# Side-chain swaps in a minibinder against an SbsA Ig-like protein

The target was the SbsA Ig-like domain-containing protein from Spirosoma telluris.

Target sequence: MIGMAPFENGAQSVSTSTSVVTLRFSQKMDTRYYSFGKGPLGIESMARVKRLLGFSEDAKSFSFELEVKPNQRCQLMIGSSFRNENGDRLKPYLIDFKTID

Starting binder: GEELEEEIKYLGFDGTDDEEEAEEYVRQMVRDMYADDPDVVSVKVTPIKDPDGYPLYELRIIRRKQ

Nothing here was measured at the bench; all structures and outcomes are computed predictions.

## 1. K9Y/D14Y

Carrying K9Y/D14Y, the binder was predicted to attach about as firmly as the starting design, which remained the running best. Both swaps fell on its first strand, which paired with the target's Y34 strand. Y9 lost the hydrogen bond to target T31's backbone. Y14 traded hydrogen bonds with target S35 and S80 for packing against M77 and P92, perhaps an even exchange.

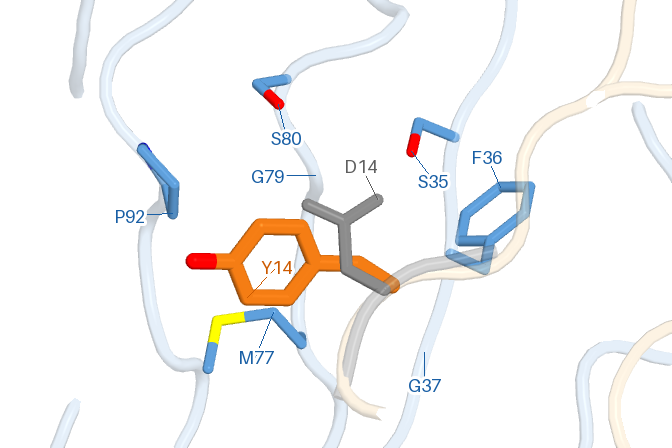
D14Y near target S35, M77, S80 and P92, with the old side chain gray, the new one orange and target residues blue. These views use one predicted model apiece and draw its polar contacts as dashes; the text follows the consensus of the predictions, so the two can differ.

## 2. Y10R/F13L/E21M

As a result of Y10R/F13L/E21M, much predicted affinity was lost, and the binder could not be placed reliably. Y10 had rested against target R32 and Y33, F13 against G37 and M46, and helical E21 had formed a salt bridge with K38. Removing the rings and the charge together probably stripped too much support.

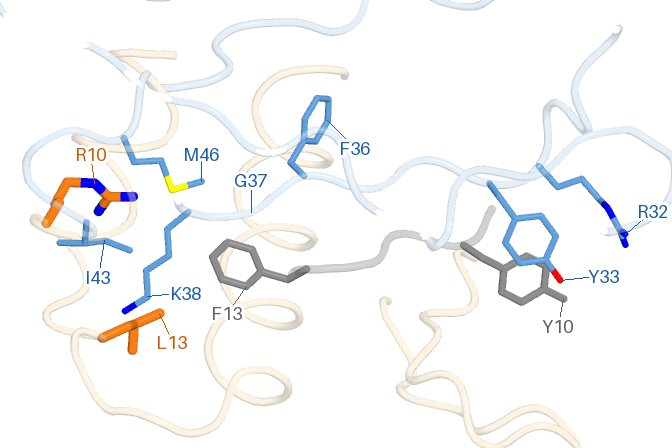
F13L and Y10R, overlaid on the earlier pose, near target R32, Y33, G37 and M46.

## 3. D14E/R31K/M33I/P51E

I'd call D14E/R31K/M33I/P51E a predicted winner, and it became the running best. The longer E14 gave up target S35 but kept its S80 hydrogen bonds and reached M77. In a binder loop, E51 formed salt bridges with target R83 and R89, where proline had only grazed R89. On the helix, I33 retained methionine's contacts with target V49 and L52, while K31 made no lasting contact. The acids seemed the likeliest contributors, though neither was tested alone.

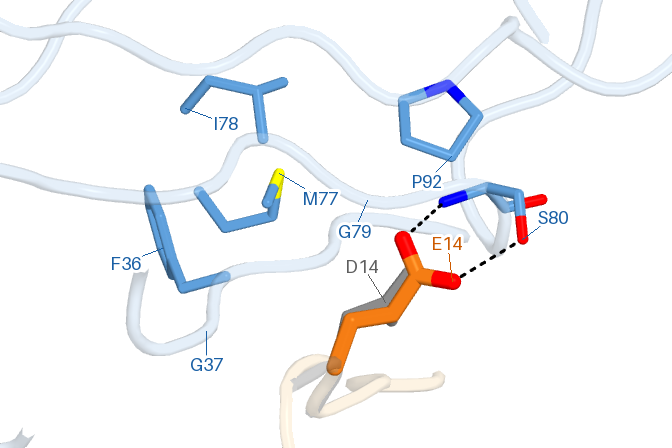
D14E beside target M77, G79 and S80.

## 4. I33A/D50S

For I33A/D50S, the predicted binding outlook was negative. Alanine still touched target L52 but fell short of V49, and serine on the binder's second strand lost the salt bridge to target R89. Binder E51 also let go of target R83. Either thinner packing or weaker charge pairing could have been responsible.

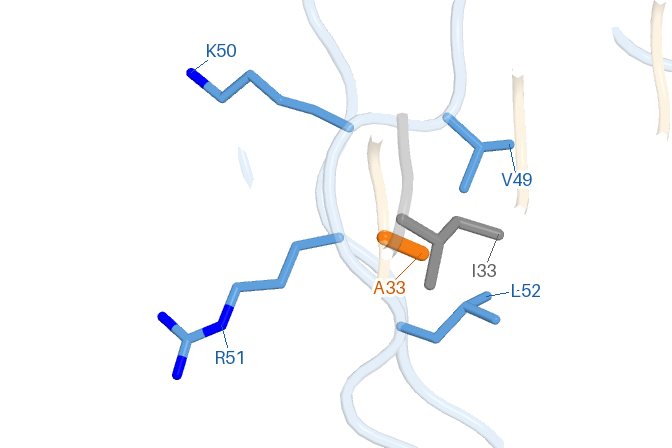
I33A beside target V49 and L52.

## 5. G15A/Y25E/Y34M

Our calculations indicated that G15A/Y25E/Y34M disfavored complex formation. Helical E25 still met target I43, putting a charge against a hydrophobic side chain. A15, like glycine, only brushed target K38, and binder M34 lost tyrosine's faint contacts with target Y34 and L52. Strand pairing also frayed, as binder G12 and E14 lost backbone bonds to target S35 and K38, respectively.

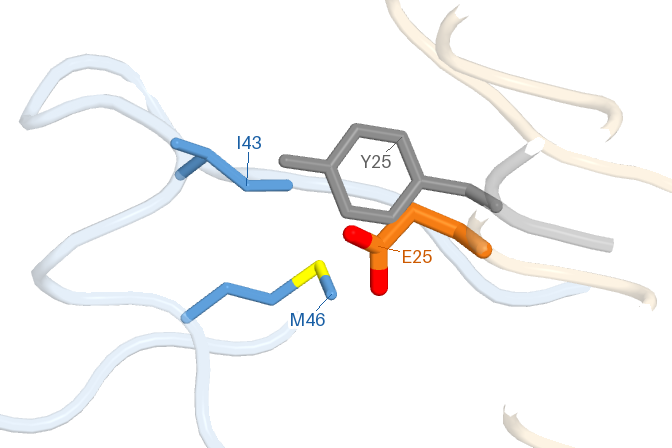
Y25E near target I43 and M46.

## 6. E7I/Y54E

With E7I/Y54E, the binder was expected to attach more firmly, and this mutant became the running best. Neither strand position touched the target consistently before or after, so the contacts offered no explanation. Isoleucine suits β-strands and might have steadied the binder itself.

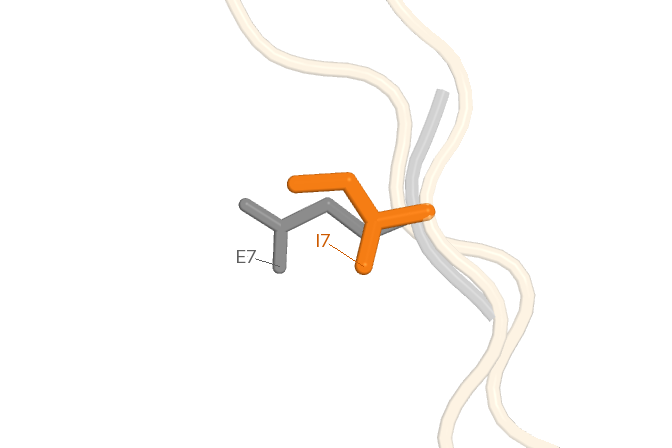
E7I, with no target residue near enough to draw.

## 7. F13Y/E14V

F13Y/E14V cost predicted affinity. Y13 sat against target G37 and M46 much as phenylalanine had. V14 preserved the backbone pairing and the packing on target M77 and G79, but had no polar group for S80. Those missing hydrogen bonds were a plausible cause, although binder I33 also slipped off target V49.

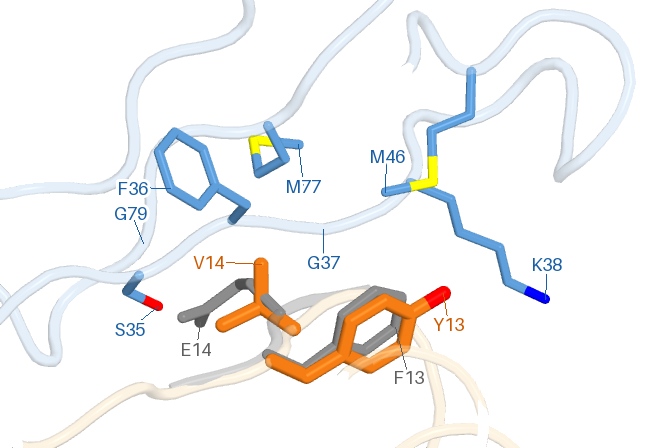
E14V and F13Y near target G37, M46, M77 and G79.

## 8. G12Y/F13V/E21D/L59I

I'd call G12Y/F13V/E21D/L59I a heavy loser in the predictions, with no dependable binding geometry. G12 had made backbone bonds to target Y34, S35 and F36, and a ring there probably crowded the paired strands. The mutant also shrank the side chain facing target M46 and shortened the acid serving K38. Binder L59 had been marginal to the interface.

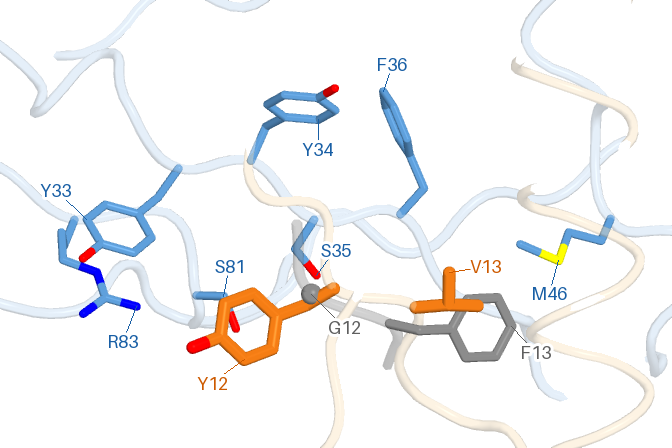
G12Y and F13V near target Y34, S35, F36 and M46.

## 9. F13Y/E14D/G15S/E51A

The computed outlook for F13Y/E14D/G15S/E51A was unfavorable. D14 regained target S35 but lost M77 and the backbone pairing with F36 and K38, while A51 surrendered the salt bridges to target R83 and R89. Y13 kept its neighbors. S15 added packing and a hydrogen bond to target K38's backbone, apparently too little to compensate.

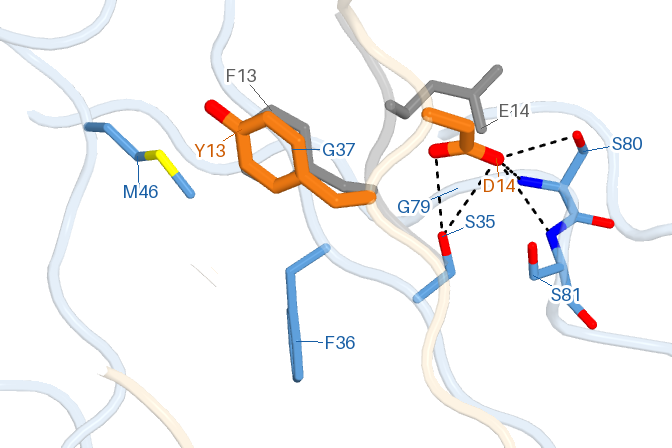
E14D and F13Y near target S35, F36, M46 and S80.

## 10. Y10V/L56Y

Our calculations indicated that Y10V/L56Y strongly disfavored complex formation. V10 kept its backbone bonds and still touched target Y33, though with a smaller side chain. On the third strand, Y56 packed against target S81 and hydrogen-bonded to R89, where leucine had made only glancing contacts. Meanwhile binder E51 lost target R83 and binder D52 lost R89, suggesting that the new ring disturbed the acidic loop.

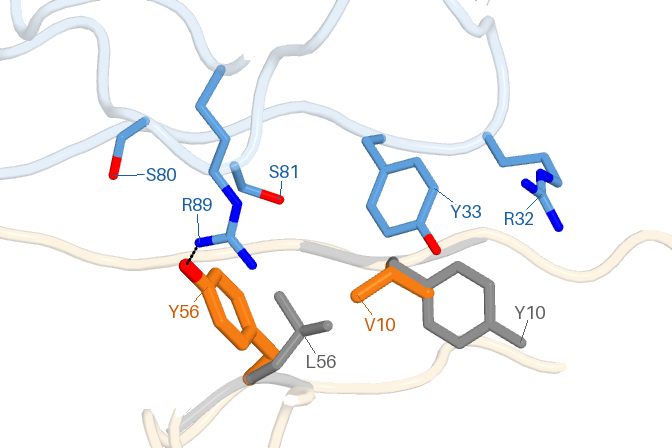
Y10V and L56Y near target R32, Y33, S81 and R89.

## 11. K9H/E14R/E51V/L59Q

Carrying K9H/E14R/E51V/L59Q, the binder was predicted to hold less firmly. H9 lost the bond to target T31, R14 kept only its backbone pairing, and V51 could not form salt bridges. Q59 gained a hydrogen bond to target Y34, but binder E21 parted from target K38. The added positive charge probably suited this basic surface poorly.

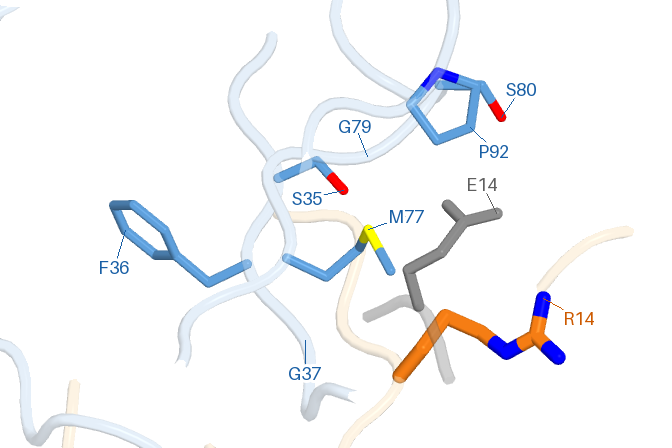
E14R near target M77, G79 and S80.

## 12. F13M/L56V

As a result of F13M/L56V, modelled affinity fell. Methionine merely skimmed target S35 to G37 and missed M46, suggesting that it filled the space less well than a flat ring. V56 stayed peripheral, near target S81. Binder E51 also lost its salt bridges, although binder D50 picked up target R83.

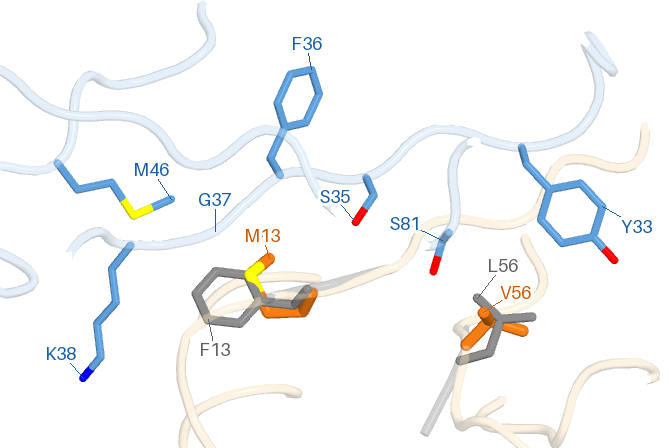
F13M and L56V near target G37, M46 and S81.

## 13. I7E/Y25V/I33F/T46E

I'd call I7E/Y25V/I33F/T46E a predicted loser. F33 added target Y34 and F36 to its contacts, but the short V25 hardly reached target I43. Binder positions 7 and 46 stayed clear of the interface. Poorer packing at 25, crowding at 33 or the reversal of E7I could each have contributed.

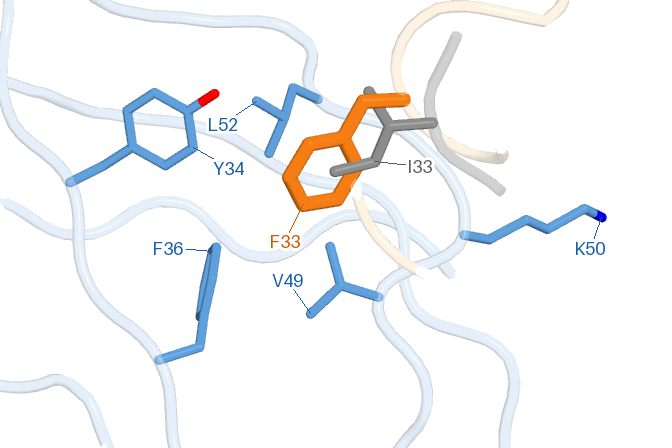
I33F among target Y34, F36, V49 and L52.

## 14. Y10I/G12L/Y25A/M29E

For Y10I/G12L/Y25A/M29E, the predicted outlook was very poor, and no credible placement emerged. The swaps removed the rings touching target Y33 and I43 and put a charge where helical M29 had met target F36. Leucine also added bulk at binder position 12, plausibly obstructing strand pairing.

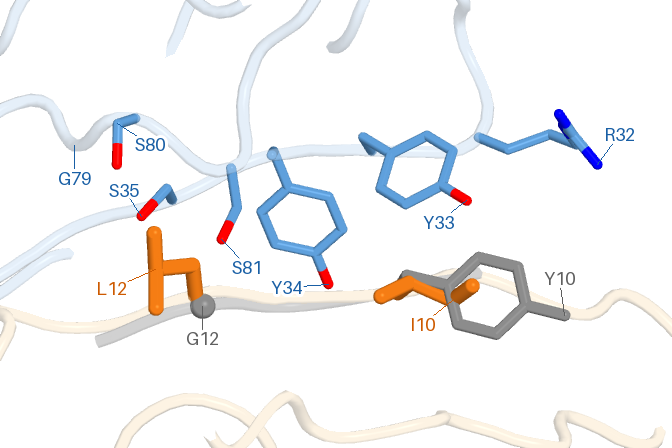
G12L and Y10I, overlaid on the earlier pose, near target Y33, Y34 and S35.

## 15. L11M/Y25M/K49R

Our calculations indicated that L11M/Y25M/K49R favored complex formation, making it the running best. M11 lay against target Y34 as leucine had, and R49, like lysine, made no persistent contact. M25 reached target M46 as well as I43, and binder E14 gained target P92. A flexible hydrophobe at 25 may have fitted better, though that swap was not isolated.

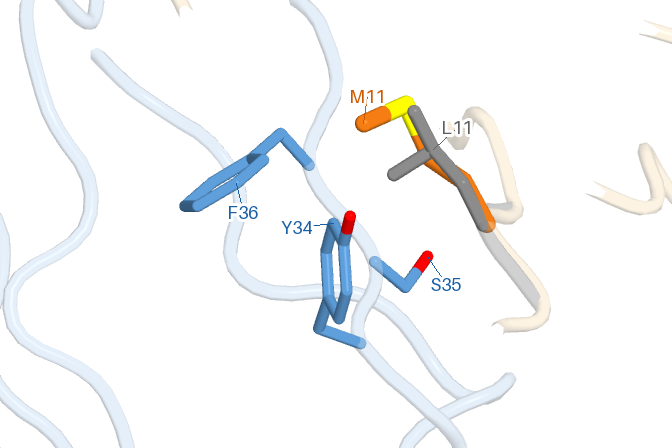
L11M beside target Y34, S35 and F36.

## 16. E14Y/D50Q

With E14Y/D50Q, the binder was expected to attach less firmly. Y14 lost the hydrogen bonds to target S80 and gained no new partners, since glutamate already reached M77 and P92. Q50 reduced the salt bridge with target R89 to a hydrogen bond, and binder E51 lost its arginine partners. Binder E54 now bonded to target S35 and S80, seemingly without making up the difference.

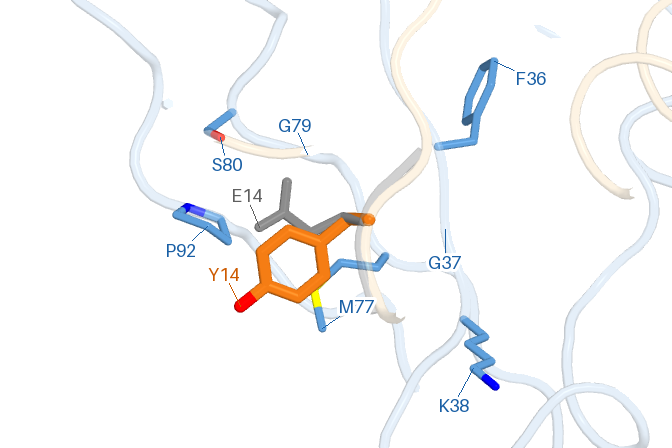
E14Y near target M77, G79, S80 and P92.

## The final design

Mutant 15 was the overall best, with a confidently modelled interface and far better predicted binding than the start. It carried E7I/L11M/D14E/Y25M/R31K/M33I/K49R/P51E/Y54E.

Final binder: GEELEEIIKYMGFEGTDDEEEAEEMVRQMVKDIYADDPDVVSVKVTPIRDEDGEPLYELRIIRRKQ

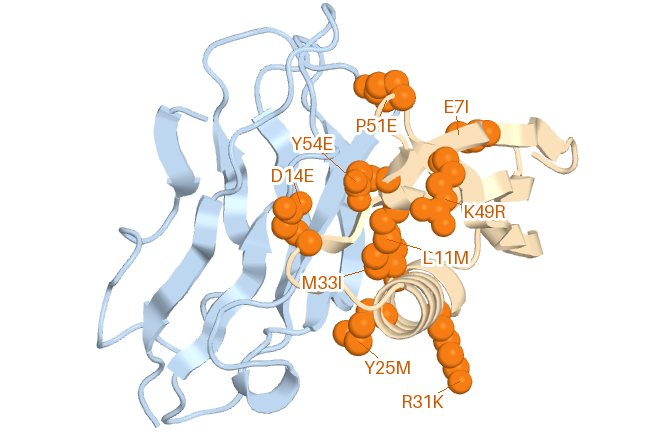
The final complex, with the target pale blue, the binder pale orange and side chains that differ from the start as orange spheres.

## What this target wants

The predictions favored a binder strand, positions 9 to 14, paired with the target's backbone from R32 to K38. Along it they favored Y10 against target Y33, glycine at 12, F13 against target M46, and E14, which combined packing on target M77 with hydrogen bonds to S80.

On the helix, they favored hydrophobic side chains with enough reach: M25 for target I43 and M46, M29 for F36, and I33 for V49 and L52. Acids matched the target's basic residues, with binder E21 facing K38, D32 facing R48, and D50, E51 and D52 gathered at R83 and R89.

The changes to avoid were bulk at binder position 12, losing the ring at 10 or 13, short or charged residues at 25, and neutralizing 50 or 51. Because the swaps always came in groups, these preferences remain inferences.